# Side-chain swaps in a nanobody against an acyl dehydratase

The target was an acyl dehydratase from Actinoplanes, possibly a single domain of the full protein.

Target sequence: MSSVEFPPLIRTIELPDMIAYAGATWDWHRLHYDAGYLSDHGLDRPVVDGQVFGAYLAIALRGWFGPAAVITDLSFRFRSLVFAGETIRCLGEPRRLDATTAEMDLRVEVADDGRLAVAPASATVRLP

The binder was a 112-residue nanobody, numbered sequentially along its chain rather than by an antibody scheme.

Starting design: EVQLVESGGGLVQAGGSLRLSCVASGITFDNNNMAWYRQPPGNERDWVATIYNTVTSYADSVKGRFTVSRDNAKNTLYLQMNSLEPEDTATYYCWDYDLYIWGQGTLVTVSS

Co-folded model of the target and the binder:
């Protein structure tokens, strides 16, 4: 039980994914898409919206525990910028895991260099 | 219909090697997030290894001994298992994180 390991969710975040997220949330900050704005600020690729990592962590949790599991709490702190085209790993370790409840410590790493995009993060999941 | 079919299991002596295959049908592999799990007799399934594109991750118990890879031309996921130990005895399953589907499993028995 205490030695349970979970497969990381691994995703490359591409500009179309970022545009879809902006459209769904109506968050159109120019850092996420505007080449001229990025150039003026010394950046050569669009910046991923930090709120999207909540969605990826939720996807990871549902993959680990199944579609009937209910995420009752999810919190995370953004640490480092992630750019269009970069690959992330969503990682989790159980703090507590029993028949009805999982309490998870979570993080998001950038696969390329190991930097932390999100840390700390945590979730509580009610198991069916 | 989409199916994953594992093969390559069998009986092997401790210290030996095996290569498992997982062939997908009904879809073309591309960058799906795929994983290997194993279920030791009488126990729950444990994660072994994950691959997305060329990015890999491994459970601590298999690091340095197992290698996951893929061949998109053959629509096949591989698990190369070296330095096998009796504790590696299990039914091995491939799993597609993106489609939430499991293979049927292939049995690996490692004798001392």

The site centered on the target's Glu5 to Thr12, a loop running into a strand, together with the helical stretch around Ala60, Gly63 and Trp64. Every structure and outcome here reflects a prediction model's view of the interface, not a laboratory measurement. Each mutant was compared with the reference, meaning the best design up to that point.

## 1. Y97H

With Y97H, the binder was predicted to bind the target about as before. Tyr97, in CDR3, had packed against the target's Pro7, Leu9, Gly63 and Trp64, hydrogen-bonding to Trp64 and the Ala60 backbone. The smaller histidine made neither bond and lay against Leu9, Ile59 and Gly63. Elsewhere, the binder's Asn33 gained contact with the target's Ile10, and its Tyr100 with Pro67, perhaps offsetting the losses. Tyr97 stayed.

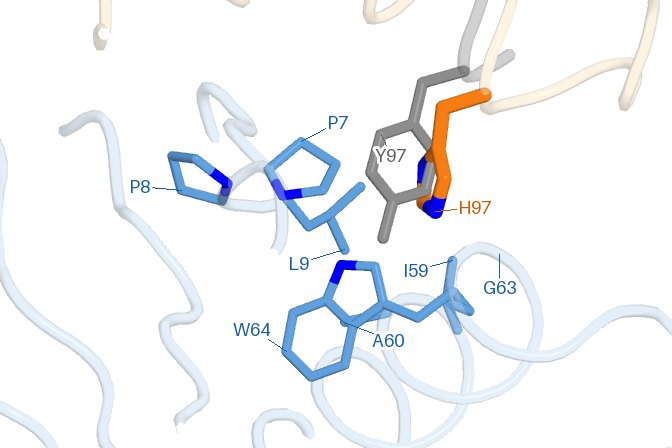
Y97H near the target's Leu9, Gly63 and Trp64, with the old side chain gray, the new one orange and target residues blue. In every panel, a dashed line is a polar contact in that particular model; the text counts only contacts that most of the models share.

## 2. Y52Q

When Y52Q was tried, modelled binding dropped sharply. Tyr52, in CDR2, had rested along the target's Ile10, Arg11 and Thr12, whereas the glutamine mutant could not be placed reliably. A flexible amide probably made a poor substitute for a broad ring lying on a strand. The swap was discarded.

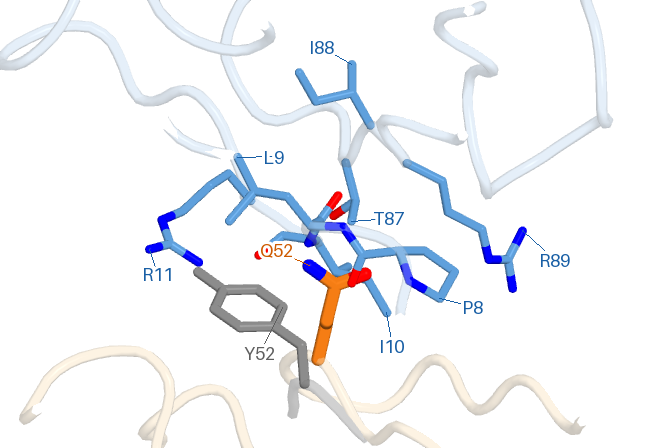
Y52Q laid onto the earlier design's pose, beside the target's Ile10 and Arg11.

## 3. V55Y

Computed against the reference, V55Y was positive for binding. Val55, in CDR2, had touched only the target's Ile10. Tyrosine kept that contact, reached Thr87, Ala111 and Asp112, and hydrogen-bonded to Asp112. The wider coverage apparently outweighed some losses: the binder's Thr56 and Ser57 gave up hydrogen bonds to the target's Arg89, and its Tyr97 stopped packing against Trp64. This mutant became the reference.

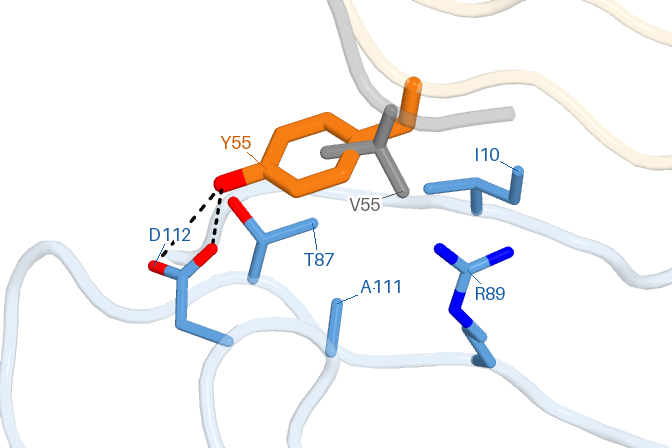
V55Y among the target's Ile10, Thr87, Ala111 and Asp112.

## 4. Y100W

The thing to know about Y100W is that it left the predicted interaction essentially alone. Tyr100, in CDR3, had leaned on the target's Gly63, and the larger tryptophan also covered Arg62, Gly66 and Pro67. Meanwhile the binder's Asn33 lost hydrogen bonds to the target's Arg11 and Ile10 backbone, so gain and loss may have cancelled. Tyr100 was retained.

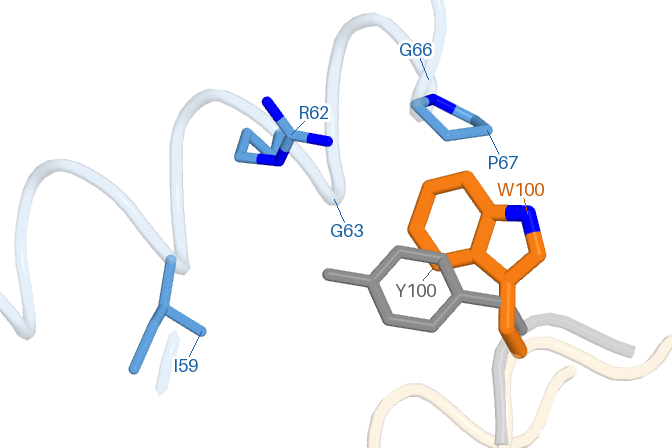
Y100W by the target's Arg62, Gly63, Gly66 and Pro67.

## 5. S57T

On this prediction, S57T made binding much weaker. Ser57, in CDR2, had sat against the target's Pro8, and with threonine no dependable complex emerged. Threonine adds only a methyl group, but its branch lies next to the backbone and may have crowded the rigid proline. Serine stayed.

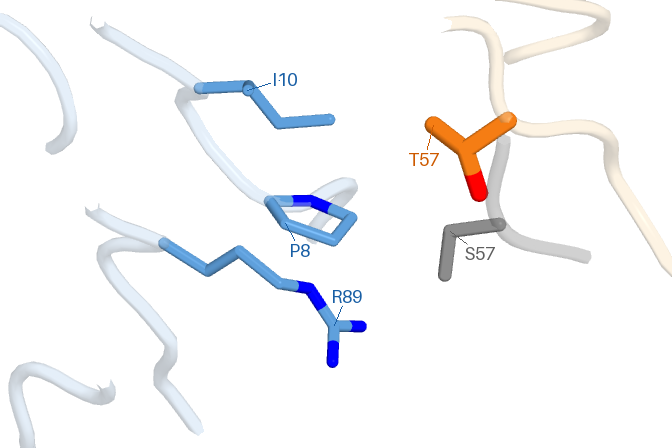
S57T near the target's Pro8, Ile10 and Arg89.

## 6. Y97K

What Y97K did to predicted binding was reduce it severely. In the reference, Tyr97 packed against the target's Leu9, Ala60 and Gly63 and hydrogen-bonded to the Ala60 backbone. Lysine left the binder's position uncertain. Unlike the mostly neutral histidine, it brought a full positive charge to a largely nonpolar patch, a likely cost. It was not kept.

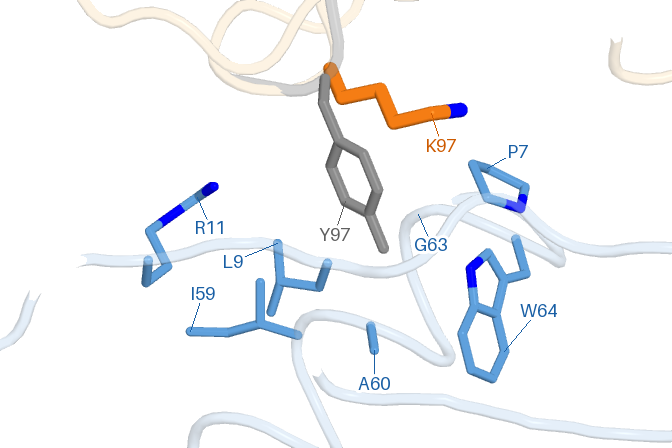
Y97K superimposed on the earlier design's pose, near the target's Leu9, Ala60 and Gly63.

## 7. D98N

Carrying D98N, the binder was expected to bind about as readily as the reference. Asp98, in CDR3, had formed a salt bridge with the target's Arg11, while the neutral asparagine only grazed it. The bridge seemed to contribute little, as is common when water competes for both charges. The reference was unchanged.

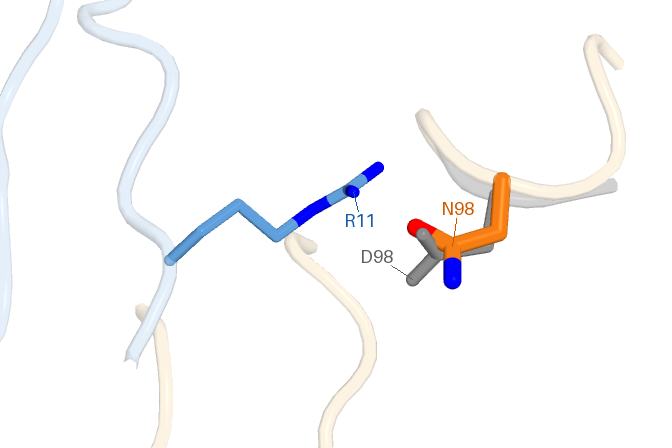
D98N beside the target's Arg11.

## 8. Y55D

With Y55D, binding fell steeply, according to the model. Tyr55 had spanned the target's Ile10, Thr87, Ala111 and Asp112, but the aspartate mutant had no trustworthy placement. Plausibly, the short side chain gave up the ring's packing while bringing a negative charge toward the target's Asp112. Tyr55 remained.

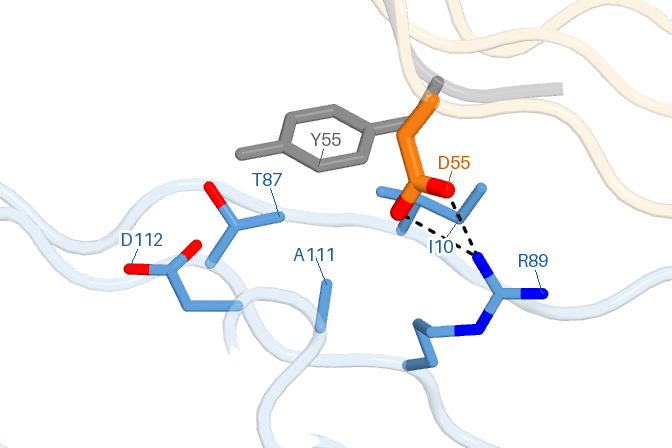
Y55D near the target's Ile10, Thr87 and Asp112.

## 9. Y97F

Against the reference, the computed outcome of Y97F was favorable for binding. Removing the hydroxyl ended the hydrogen bond to the target's Ala60 backbone, yet phenylalanine still packed against Leu9, Ala60 and Gly63, and it regained Trp64. A plain ring probably suited this nonpolar patch, since a buried hydroxyl must repay the cost of leaving water. The new reference carried V55Y and Y97F.

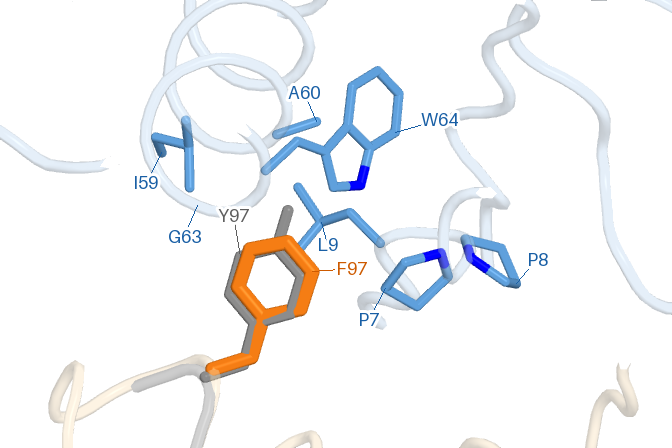
Y97F among the target's Leu9, Ala60, Gly63 and Trp64.

## 10. Y52W

The point about Y52W is that it greatly weakened the modelled interaction. Besides lying along the target's Ile10 to Thr12, Tyr52 by now hydrogen-bonded to the Thr12 backbone. Tryptophan yielded no reliable binding arrangement. Being aromatic was seemingly not enough, as the indole is bulkier and lacks tyrosine's hydroxyl. The swap was dropped.

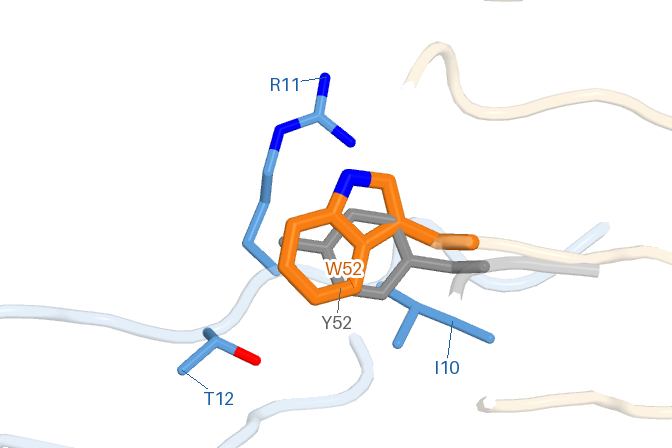
Y52W alongside the target's Ile10, Arg11 and Thr12.

## 11. Y52Q

On this prediction, Y52Q, now made in the updated reference, again left binding far weaker. Tyrosine's packing on the target's strand and its bond to the Thr12 backbone gave way to an uncertain complex. The swaps gained at positions 55 and 97 did not compensate, and Tyr52 stayed.

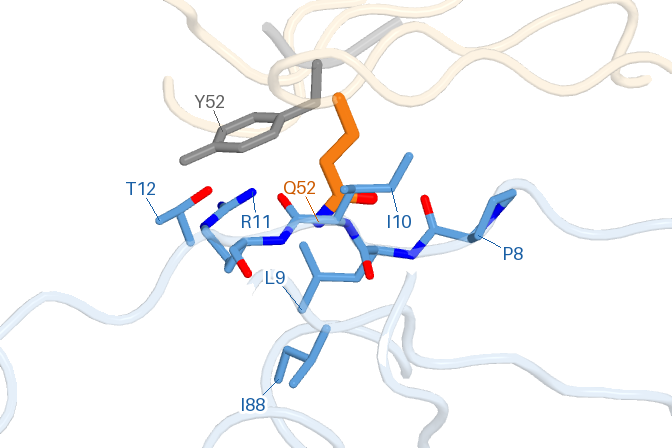
Y52Q placed on the earlier design's pose, by the target's Ile10, Arg11 and Thr12.

## 12. Y55M

The effect of Y55M on predicted binding was to reduce it. Methionine preserved the packing against the target's Ile10, Thr87 and Ala111 but lost both the contact and the hydrogen bond with Asp112. Valine had also missed Asp112, which suggested that reaching it was part of tyrosine's advantage. Tyr55 was kept.

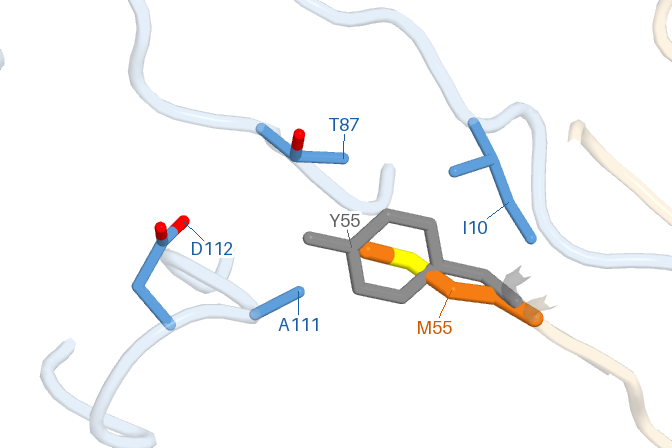
Y55M near the target's Ile10, Thr87, Ala111 and Asp112.

## 13. Y52L

With Y52L, the binder was predicted to bind far less readily. Leucine offered nonpolar surface, but neither the flat ring that had covered the target's Ile10 to Thr12 nor a group to bond with the Thr12 backbone. The model found no convincing placement. Tyrosine, which stayed, appeared to matter for its particular combination of shape and hydroxyl.

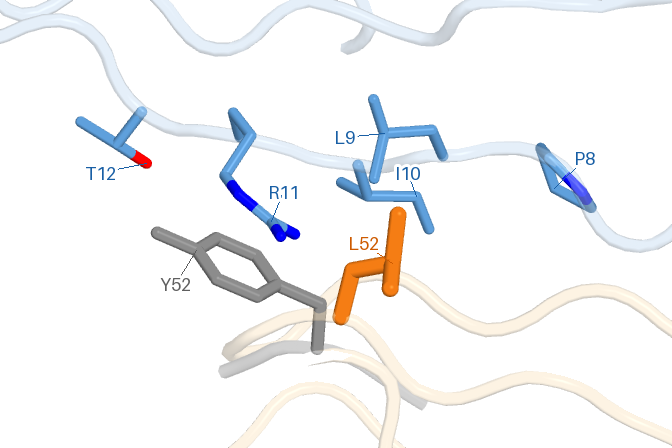
Y52L overlaid on the earlier design's pose, next to the target's Ile10, Arg11 and Thr12.

## 14. N33Y

When N33Y was tried, modelled binding declined drastically. Asn33, in CDR1, had hydrogen-bonded to the target's Arg11 and Ile10 backbone, and the tyrosine mutant could not be positioned with confidence. The ring was probably too bulky so close to the strand and unable to reproduce the amide's bonds. It was set aside.

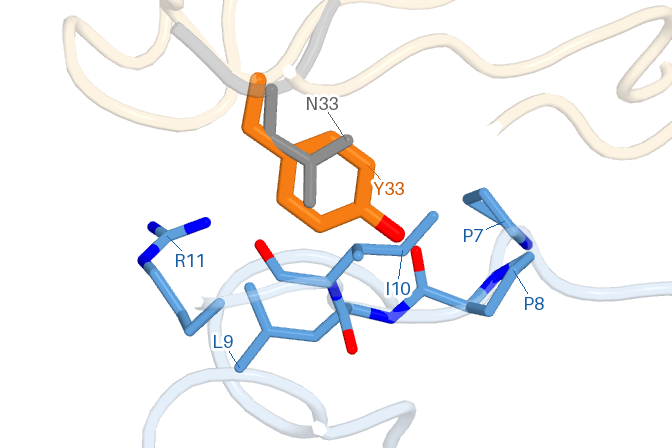
N33Y laid onto the earlier design's pose, by the target's Pro8, Ile10 and Arg11.

## 15. N33Q

Computed against the reference, N33Q came out positive for binding. Glutamine kept asparagine's hydrogen bonds to the target's Arg11 and Ile10 backbone, added one to the Pro8 backbone, and packed against Ile10. The binder's Thr50 also gained contact with the target's Pro7. An extra methylene apparently let the same amide reach more of the exposed backbone. N33Q joined V55Y and Y97F in the reference.

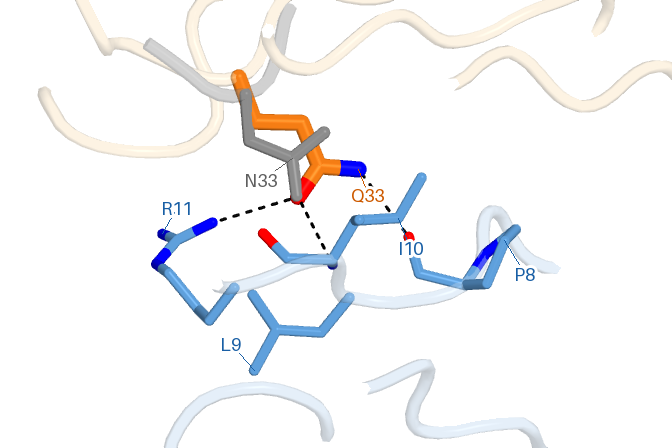
N33Q alongside the target's Pro8, Ile10 and Arg11.

## 16. W95R

The thing to note about W95R is that it hardly altered the predicted interaction. Trp95, in CDR3, had originally packed against the target's Pro7, but in the reference it merely brushed Gly63. Arginine hydrogen-bonded to the Gly63 backbone, while the binder's Tyr55 lost its packing against the target's Asp112. This looked like an even trade at a tolerant position, and Trp95 stayed.

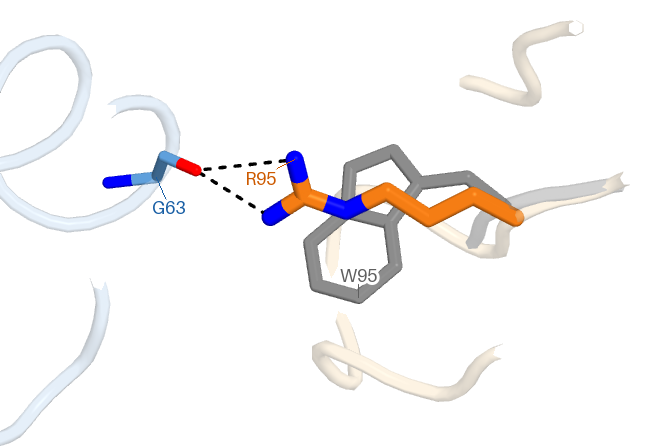
W95R near the target's Gly63.

## 17. F97L

On this prediction, F97L made binding much the same. Phe97 had packed against the target's Pro7, Leu9, Ala60, Gly63 and Trp64, whereas leucine made only slight contact with Pro7. The contacts did not explain why losing so much packing cost so little. Phe97 was retained.

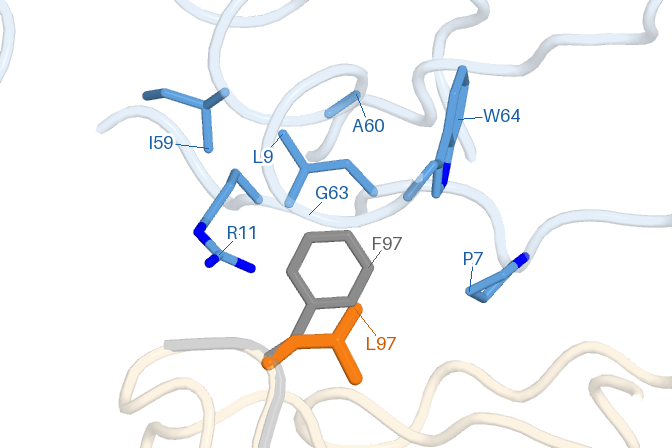
F97L near the target's Pro7, Leu9, Ala60 and Trp64.

## 18. Q33D

What Q33D did to expected binding was cut it sharply. Gln33 had bonded to the target's Arg11 and to the backbone of Pro8 and Ile10, but aspartate gave no credible complex. Although it might have paired with Arg11, a carboxylate cannot donate hydrogen bonds to backbone carbonyls. The equally short asparagine had been tolerated, which pointed to chemistry more than length. Gln33 stayed.

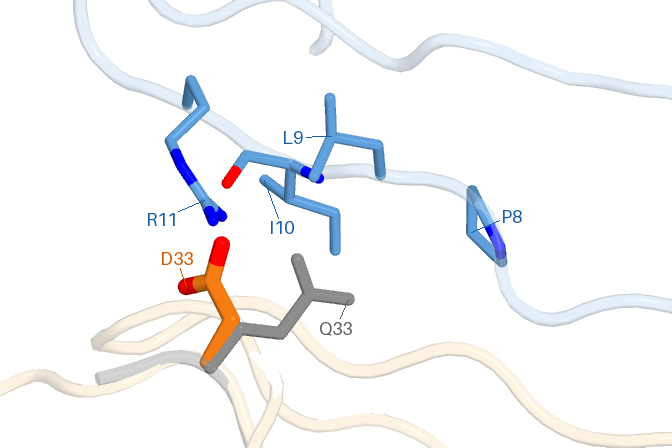
Q33D superimposed on the earlier design's pose, beside the target's Pro8, Ile10 and Arg11.

## The resulting design

The best design overall carried N33Q, V55Y and Y97F. Its predicted binding was far better than that of the starting design, and its interface was modelled with confidence.

Final design: EVQLVESGGGLVQAGGSLRLSCVASGITFDNNQMAWYRQPPGNERDWVATIYNTYTSYADSVKGRFTVSRDNAKNTLYLQMNSLEPEDTATYYCWDFDLYIWGQGTLVTVSS

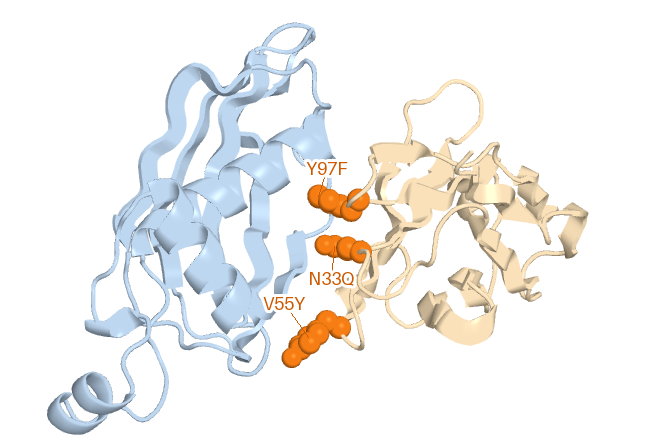
The whole final complex, with the target pale blue, the binder pale orange and the side chains that differ from the start as orange spheres.

## What the predictions favored

Along the target's Pro8 to Thr12, the predictions favored a neutral amide at binder position 33, preferably glutamine, and tyrosine at 52, both bonding to the target's backbone. At 55 they favored tyrosine, which stretched from the target's Ile10 to Asp112 and finally hydrogen-bonded to Thr87 as well. At 57, against Pro8, they preferred the small serine. The binder's Tyr37, Trp47 and Thr50 helped cover the target's proline-containing loop, but were never varied.

Facing the target's Leu9, Ala60, Gly63 and Trp64, position 97 was best served by a nonpolar side chain: phenylalanine, with leucine about equal. Positions 95, 98 and 100 each accepted the swap tried without a clear change in predicted binding.

The predictions argued against aspartate or tyrosine at 33, any tested replacement of Tyr52, aspartate or, less severely, methionine at 55, threonine at 57, and lysine at 97.